# A nanobody against a RelE/ParE family toxin

The surface this nanobody covers is formed by two helices and a short N-terminal strand, with hydrophobic side chains in the middle and acidic ones along one edge. It belongs to a type II toxin-antitoxin system toxin of the RelE/ParE family, from Planctomycetia. All structures and outcomes here are computed, so stronger and weaker describe predictions, not measured affinities.

Target sequence: MKPARLHSLAQAEIVRAVAFYNDARAGLGDEFADEVEAAIARIERHPKAAPPDRNGYRKCVVGKRFPYAIFYYEYDAHVWVASVYHSSREPDAWTDRTPETGDSN

Starting nanobody: QVQLVESGGGLVQAGGSLRLSCAASGRTLRVYSTGWFRQAPGKEREFVAVVGGLLGDTDYAHSVKGRFTISRDNAKNTVYLQMNSLKPEDTAVYYCAVSEVGTRPSDFAYWGQGTQVTVSS

Backbone model:
């Protein structure tokens, strides 16, 4: 089991998605946050479950109701979540993100 | 539009303990960063502690590490600051604040009214 850490832009993506879903229906943002937490927990338990893509990042889908995926990289001490990405946004918008201070371990 | 209400301040002798609460309404604290700041008379407001983001990571000012503990209860939409081994220099007005992203003092956009903590020797 490896603890996850989130890039600040991935945090921003989660905040925006929660706000979007709450505006669509009261409580839907909490359901989205539950699915993201569950997906992060799966990543922490099994960081190698998904194969890496062409840039070395791995992908975990959030859930079938939410067209989002979590893109992460496994380090020795932790898992680094680079993005929580909505599939209708520009492809690879997050692939130039680098670890923040303290995230690369 | 979030409303923050601090409580739990008061007068306590040095070495004592207090628990501050920050109850939020209007939006959930679950995915945001929530921090405690304090301001003593004649001093600048200073960072005390933060609990942040979906995963609830914490950080503390060096001066309070090991004595203060920040925690978040998502079901009650409330953030707590447990203050132990209090010293007279901890005397200040304590503010709860919320940031959508980031934990630098300038990132905090929503502030409570503050609660007075007074530590007597």
């Amino acid at each position: 089991m490896k603890p996850a850490r989130l890039h600040s832009l991935a945090q921003a993506e989660i905040v925006r998605a929660v706000a979007f879903y709450n505006d669509a229906r009261a409580g839907l943002g909490d359901e989205f946050a539950d699915e993201v937490e569950a997906a992060i927990a799966r990543i922490e338990r099994h960081p190698k479950a998904a194969p890496p893509d062409r840039n070395g990042y791995r992908k975990c889908v959030v859930g079938k109701r939410f067209p989002y995926a979590i893109f992460y990289y496994e380090y020795d001490a932790h898992v680094w979540v680079a993005s929580v990405y909505h599939s209708s946004r520009e492809p690879d918008a997050w692939t130039d993100r680098t670890p923040e201070t303290g995230d690369s371990n | 539009q979030v409303q923050l209400v601090e409580s739990g301040g008061g007068l306590v002798q040095a070495g004592g303990s207090l628990r501050l609460s920050c109850a939020a309404s209007g939006r959930t604290l679950r995915v945001y960063s929530t921090g405690w700041f304090r301001q003593a008379p004649g001093k600048e407001r200073e960072f005390v502690a933060v609990v942040g983001g979906l995963l609830g990571d914490t950080d503390y000012a060096h001066s309070v590490k090991g004595r203060f503990t920040i925690s978040r209860d998502n079901a009650k939409n409330t953030v707590y600051l447990q203050m132990n081994s209090l010293k007279p220099e901890d005397t200040a007005v304590y503010y709860c604040a919320v940031s959508e992203v980031g934990t630098r003092p300038s990132d905090f956009a929503y502030w409570g009214q503050g609660t007075q903590v007074t530590v007597s020797s």

Numbering runs sequentially along each chain, not by an antibody scheme. Every change is to the nanobody, and target residues are identified as such. Each trial is compared with the baseline, the best design up to that point.

## The hydrophobic face of the helices

The first trial makes Leu54Val in CDR2, and the modelled interaction gets weaker. Leucine lies against target Ile14, Val36 and Glu37, with its backbone hydrogen-bonded to target Gln11. Valine, a carbon shorter, keeps only the Glu37 contact, which suggests that this site needs a longer reach. Leu54 stays.

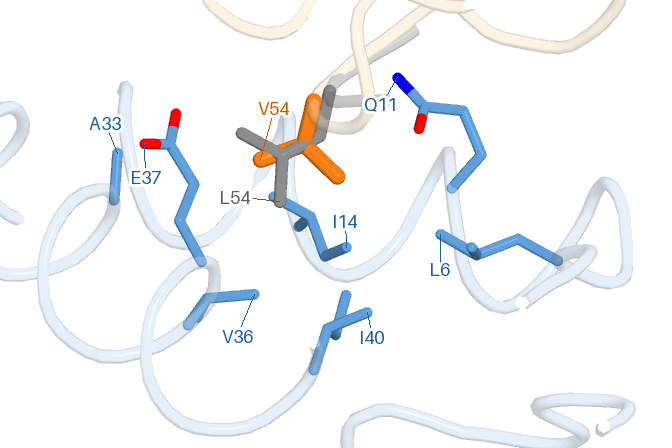
Leu54Val near target Gln11, Ile14, Val36 and Glu37, with the old side chain gray, the new one orange and target residues blue. Each close-up shows one of several predicted models, with close polar atoms joined by dashes; the text goes by what most predictions agree on, which may be fewer bonds.

With Val31Arg, Gly53Ser and Val101Tyr, one change in each CDR, the modelled interaction becomes far weaker. Val31 had nestled against target Ile14, Val15 and Val18, Gly53 had grazed target Gln11, and Val101 had rested on target Ala12. The variant cannot be placed reliably, so its contacts are unknown. A charge on that hydrophobic patch is a plausible problem, but all three side chains have grown.

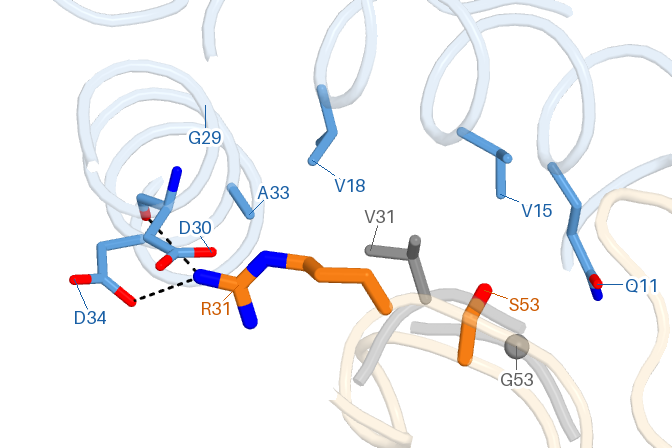
Val31Arg and Gly53Ser near target Gln11, Val15 and Val18.

## The charged edges

Asp57Arg in CDR2 and Ala109Lys in CDR3 together strengthen the modelled interaction. Neither old residue had a lasting contact, and Lys109 still has none. Arg57 lies against target Arg5 despite their like charges, something arginines can do by stacking their flat ends. Elsewhere, Arg27 gains a salt bridge to target Asp23, Glu100 meets target Val15, and the Val101 backbone bonds to target Asn105. The credit cannot be divided, and both changes enter the baseline.

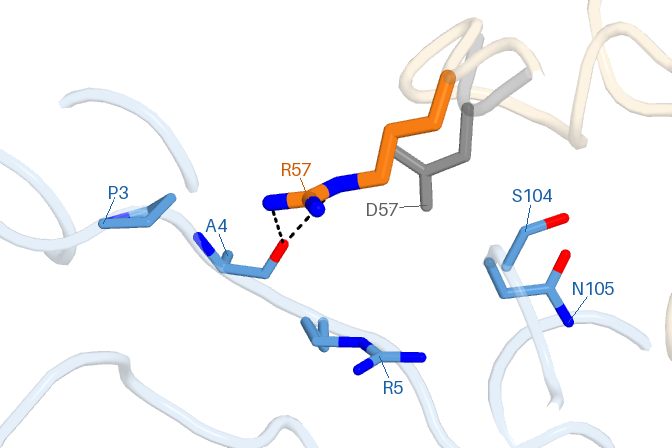
Asp57Arg beside target Arg5, Ser104 and Asn105.

Next come Arg30Asn, Arg57Asp and Glu100His, which leave the modelled interaction weaker. Arg30 in CDR1 forms salt bridges with target Asp30, Asp34 and Glu37, whereas short, neutral asparagine manages just a hydrogen bond to Asp30. Asp57 lets go of target Arg5, and His100 only skims target Val15. Removing a positive charge from an acidic cluster is a likely cost, though it is not tested alone.

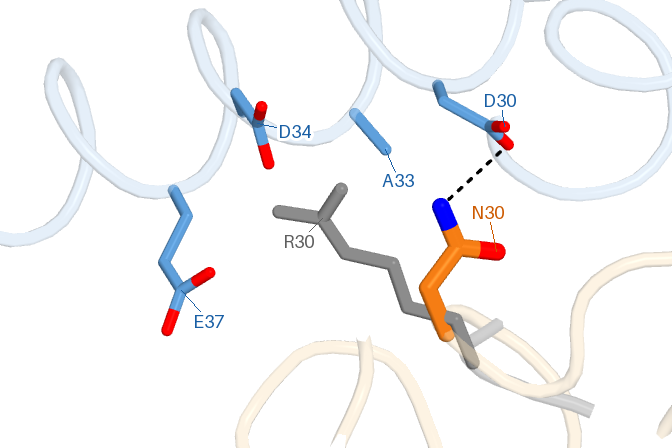
Arg30Asn facing target Asp30, Asp34 and Glu37.

## CDR3 and the target's C-terminal tail

Val101Ser, a single change in CDR3, makes the modelled interaction stronger. Serine keeps the backbone hydrogen bond to target Asn105 and adds contact with target Ser8, while Arg57 gains a bond to the backbone of target Ser104. A small polar side chain probably fits more comfortably between the first helix and the tail. Ser101 joins the baseline.

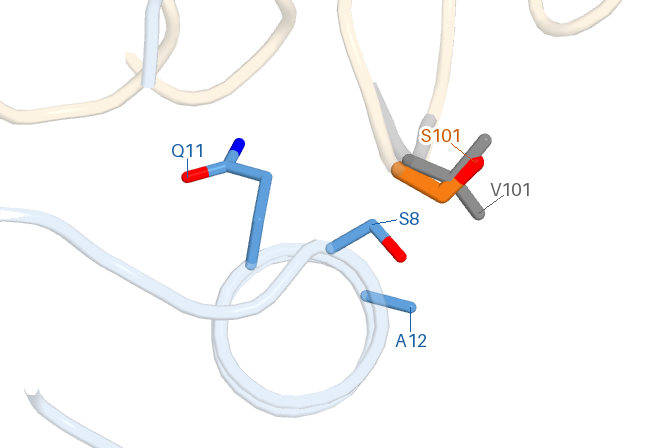
Val101Ser near target Ser8, Gln11 and Ala12.

Combining Arg57Gly, Asp59Arg and Thr103Ser weakens the modelled interaction. Arg57 and Asp59 in CDR2 and Thr103 in CDR3 had all hydrogen-bonded to target Ser104, and Thr103 also to target Asp103. Gly57 and Arg59 make no lasting contact, and Ser103 merely brushes the tail, although it retains a hydroxyl. The combination appears to loosen the hold on the tail from both loops.

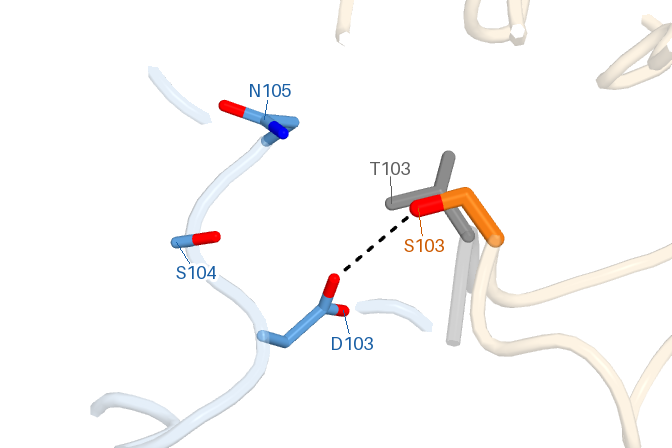
Thr103Ser beside target Asp103, Ser104 and Asn105.

When Ser33Asn in CDR1 accompanies Val51Phe and Asp59Asn in CDR2, the modelled interaction grows stronger. Ser33 had only grazed target Asn105, and the longer asparagine hydrogen-bonds to it. Asn59 gives up the bond to target Ser104, but Thr103 gains one there. Position 51 has no regular target contact before or after. The Asn33 bond may explain the gain, though it is not isolated, and the baseline takes all three changes.

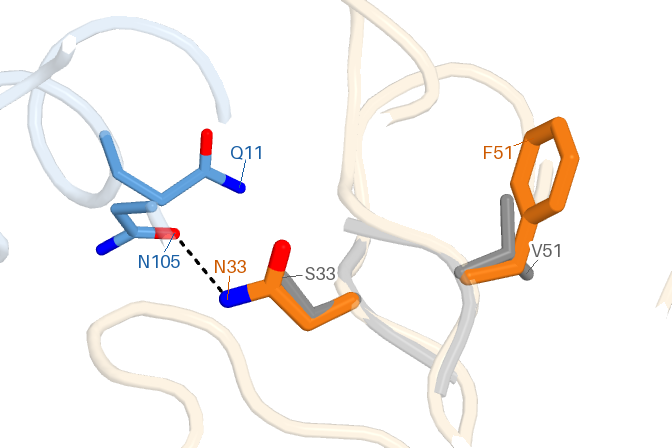
Ser33Asn and Val51Phe, with target Gln11 and Asn105.

## CDR2 against the helices

Leu54Val returns alongside Gly102Thr in CDR3, and the modelled interaction is much weaker. Valine again loses target Val36. Thr102 presses against target Ser8, which glycine had only skimmed, while Asn33 and Arg57 lose their bonds to the tail. The first trial already counts against valine, and added bulk in CDR3 may compound the loss.

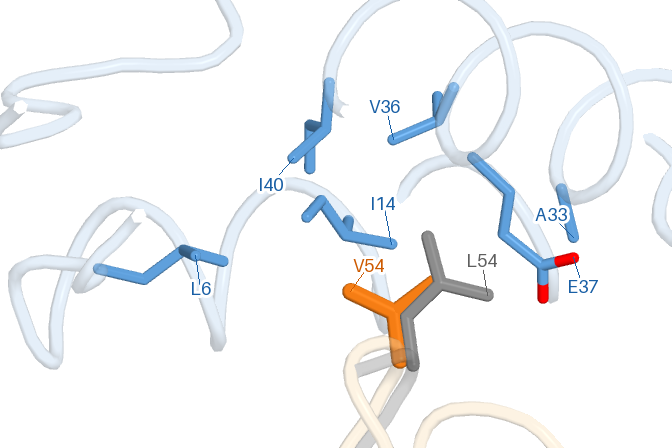
Leu54Val near target Ile14, Val36 and Glu37.

Gly53Tyr alone sharply weakens the modelled interaction. Where glycine hardly met target Gln11, the ring lies against both it and target Leu6. However, CDR1 loses the Arg27 salt bridge to target Asp23, the Arg30 bond to the backbone of target Asp30, and the Val31 backbone bond to target Gln11. A side chain here seems to push the nanobody out of position, at a cost its new contacts do not repay.

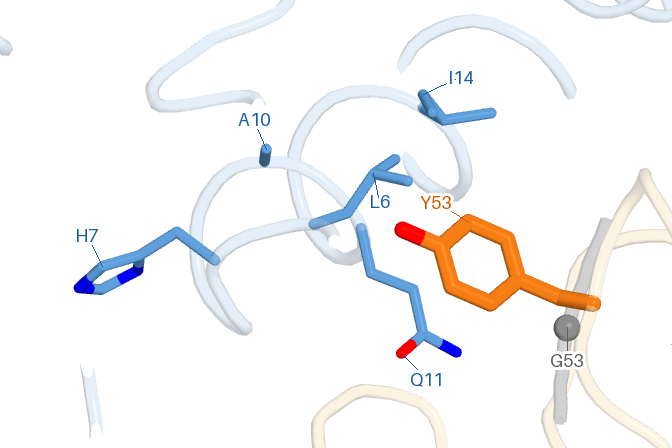
Gly53Tyr beside target Leu6 and Gln11.

The pair Leu54Phe and Ser101Arg gives a weaker modelled interaction. Phenylalanine keeps leucine's contacts with target Val36 and Glu37, extends to target Ile14, Ala33 and Ile40, and bonds through its backbone to target Gln11. Arg101 preserves serine's contacts. Yet Arg57 and Thr103 lose hydrogen bonds to the tail, so either larger residue may be disturbing the fit farther away.

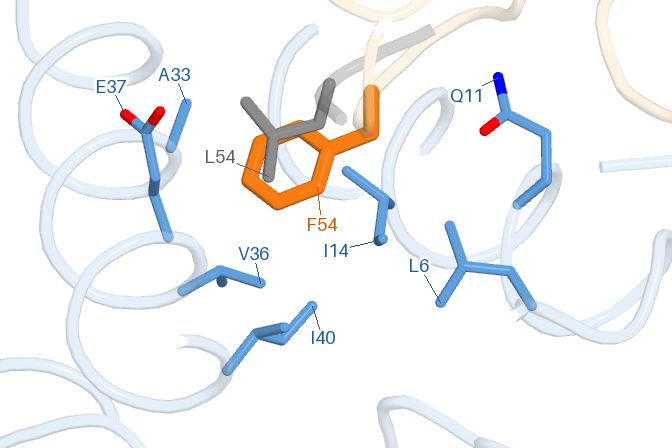
Leu54Phe among target Ile14, Ala33, Val36, Glu37 and Ile40.

After Tyr32Phe in CDR1, Leu54Ile and Ser101Ile, the modelled interaction is far weaker. Phe32 touches target Val15 as tyrosine did, and Ile54 adds target Ile14 and Ala33 to leucine's contacts. Ile101 trades target Ser8 and Asn105 for Ala12, while Arg27 loses its salt bridge and Asn33 and Arg57 their bonds to the tail. Extra hydrophobic contact apparently does not make up for these polar links.

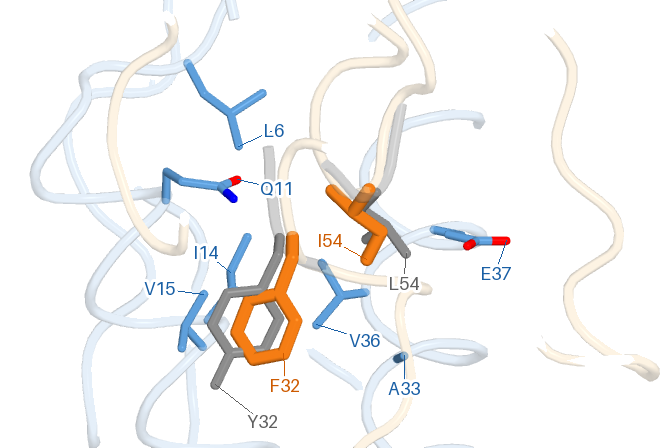
Leu54Ile and Tyr32Phe near target Ile14, Val15, Val36 and Glu37.

## CDR1 and CDR3 along the helices

Arg27Val in CDR1, with Ser101Gln and Arg104Phe in CDR3, weakens the modelled interaction. Val27 cannot form the salt bridge to target Asp23, and Phe104 loses arginine's hydrogen bond to the backbone of target Thr101. Gln101 spreads over target Ser8, Leu9 and Ala12 but releases Asn105. Each change removes a polar link, so any could contribute.

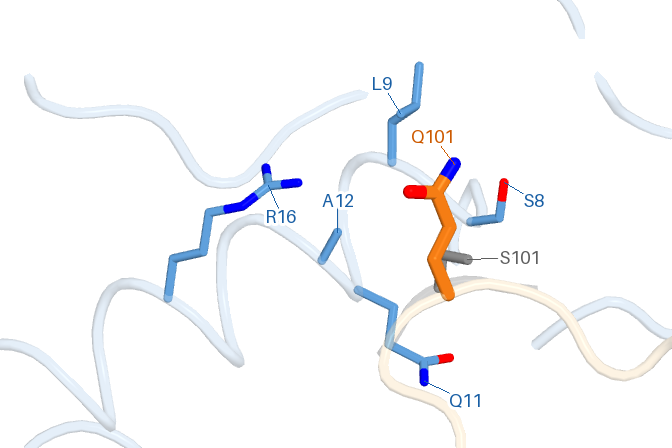
Ser101Gln beside target Ser8, Leu9 and Ala12.

A much weaker modelled interaction follows Arg30Met, Arg57Tyr and Asn59Leu. Methionine is long enough to touch target Ala33 and Glu37, but it has no charge to pair with the acidic cluster. Tyr57 leaves target Arg5 and Ser104, and Leu59 loses asparagine's faint touch on Ser104. Length alone seems insufficient at position 30, though Arg57 is lost here too.

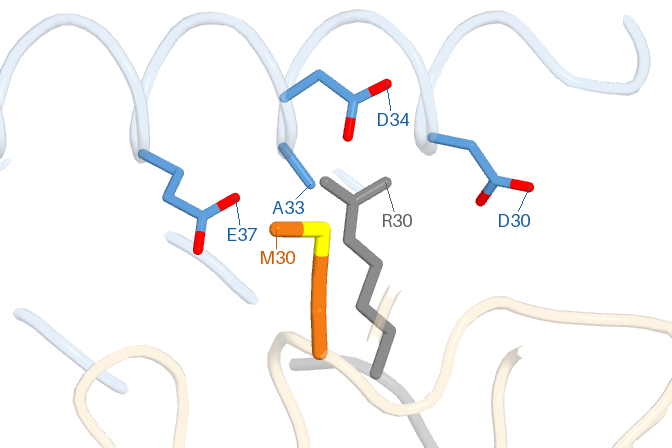
Arg30Met facing target Asp30, Ala33, Asp34 and Glu37.

Tyr32Arg and Gly53Val make the modelled interaction far weaker. Arg32 still meets target Val15, and Val53 rests more firmly on target Gln11 than glycine did. As with Tyr53, Arg27 loses target Asp23, and Arg30 loosens its hold on target Asp30. The repeated pattern suggests crowding at position 53, without clearing Arg32.

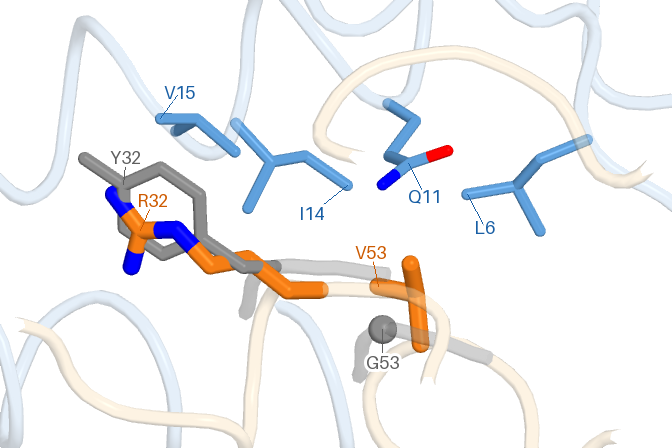
Tyr32Arg and Gly53Val near target Gln11 and Val15.

With Arg27Gln and Ser101Ala, the modelled interaction gets weaker. Neutral Gln27 loses the salt bridge to target Asp23 and just brushes target Ala19. Ala101 touches target Ser8 and Ala12 but drops the backbone bond to Asn105. Small size may not be enough at position 101, although the lost charge could equally explain the result.

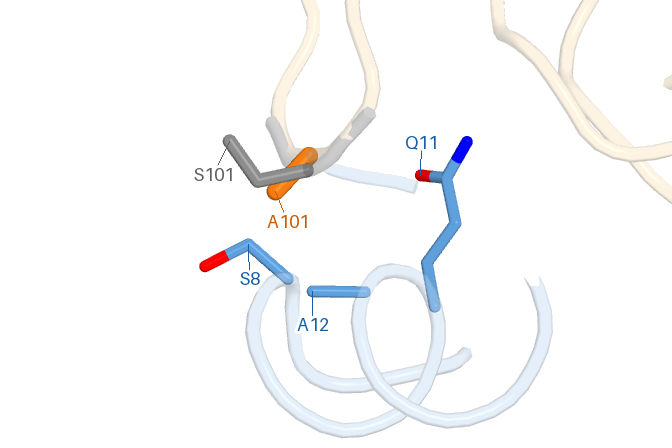
Ser101Ala beside target Ser8, Gln11 and Ala12.

## The N-terminal strand and neighboring surfaces

Asn33Ala and Arg57Glu greatly weaken the modelled interaction. Glu57 replaces the like-charge pairing with a salt bridge to target Arg5, which looks attractive in isolation. But it loses the bond to target Ser104, Ala33 loses target Asn105, and Ser101 and Thr103 also give up bonds to the tail. That network seems to be worth more than the new charge pair.

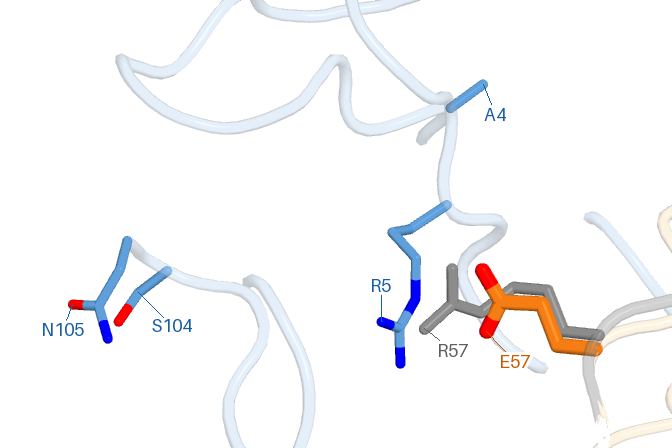
Arg57Glu near target Arg5, Ser104 and Asn105.

Under Val31Leu and Glu100Leu, the modelled interaction becomes much weaker. Leu31 keeps target Gln11, Val15 and Val18 but, despite its greater size, loses Ile14. Leu100 gives up glutamate's contact with target Val15 and its backbone-to-backbone bond with target Ala12. Shape probably matters here as well as hydrophobicity, though the two changes cannot be separated.

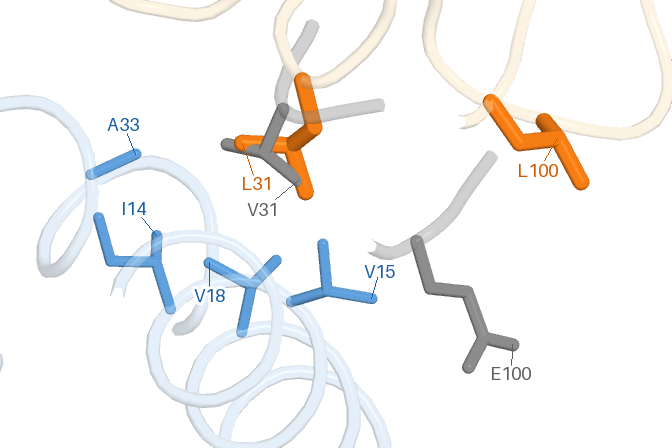
Val31Leu and Glu100Leu, with target Ile14, Val15 and Val18.

Leu55Phe and Arg57Phe, both in CDR2, leave the modelled interaction far weaker. Leu55 fits against target Ala4, Leu6 and Ile40, and the ring exchanges Ala4 for Glu37. Phe57 holds neither target Arg5 nor Ser104, and Asn33 and Glu100 lose hydrogen bonds. The rings may shift the loop away from the strand.

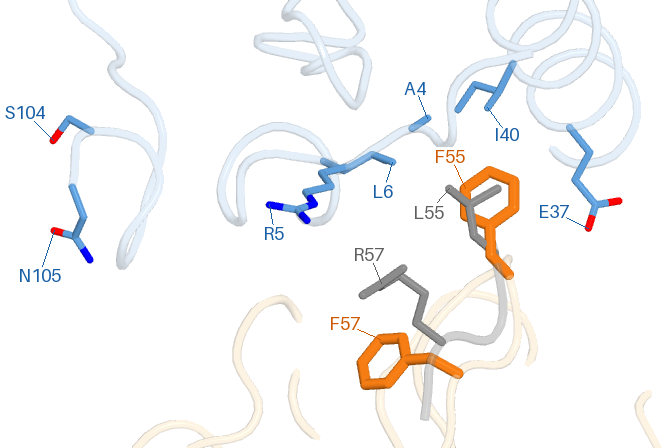
Leu55Phe and Arg57Phe near target Ala4, Arg5, Leu6 and Ile40.

Asn33Asp, Leu55Lys and Asn59Asp also produce a far weaker modelled interaction. Lys55 keeps target Leu6 and finds a salt bridge with target Glu44, but abandons Ala4 and Ile40. Asp33 loses target Asn105, Asp59 no longer skims target Ser104, and Arg27 and Arg30 lose salt bridges. Charge probably suits the hydrophobic site at position 55 poorly, although the aspartates may share the blame.

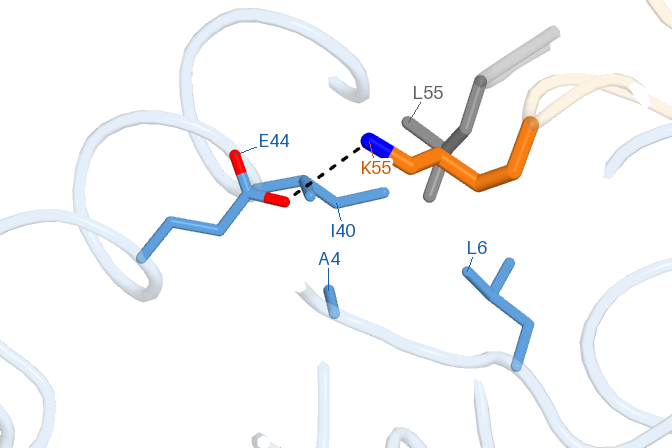
Leu55Lys among target Ala4, Leu6, Ile40 and Glu44.

## What the target wants from a binder

The best design is the baseline reached in the seventh trial, carrying Ser33Asn, Val51Phe, Asp57Arg, Asp59Asn, Val101Ser and Ala109Lys. Its modelled interaction is far stronger than the starting nanobody's, and its interface is predicted with confidence.

Final nanobody: QVQLVESGGGLVQAGGSLRLSCAASGRTLRVYNTGWFRQAPGKEREFVAVFGGLLGRTNYAHSVKGRFTISRDNAKNTVYLQMNSLKPEDTAVYYCAVSESGTRPSDFKYWGQGTQVTVSS

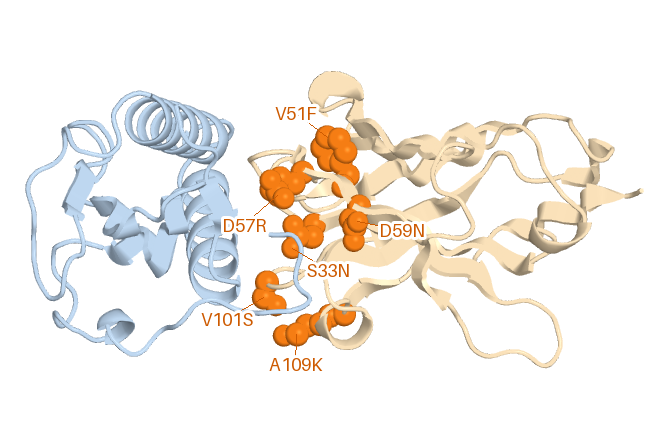
The final complex, with the target pale blue, the nanobody pale orange and side chains that differ from the start as orange spheres.

The predictions favor a closely fitted hydrophobic center: Val31 and Tyr32 on the target's first helix around Val15, Leu54 against target Val36 and Glu37, and Leu55 against target Ala4, Leu6 and Ile40. At the acidic edge they favor long, positive side chains, with Arg30 facing target Asp30, Asp34 and Glu37, and Arg27 facing target Asp23. For the target's tail they favor hydrogen bonds from Asn33, Arg57, Thr103, Arg104 and the backbone of a small, polar Ser101, while Glu100 holds the first helix.

They disfavor replacing Gly53 with a bulky residue, shortening Leu54, neutralizing the CDR1 arginines and putting charge into the hydrophobic center. The evidence is most direct at positions 53, 54 and 101, which are changed singly, and the rest is inferred from combinations. Above all, the predictions discourage gaining a local contact at the expense of the polar links to the tail and the acidic edge.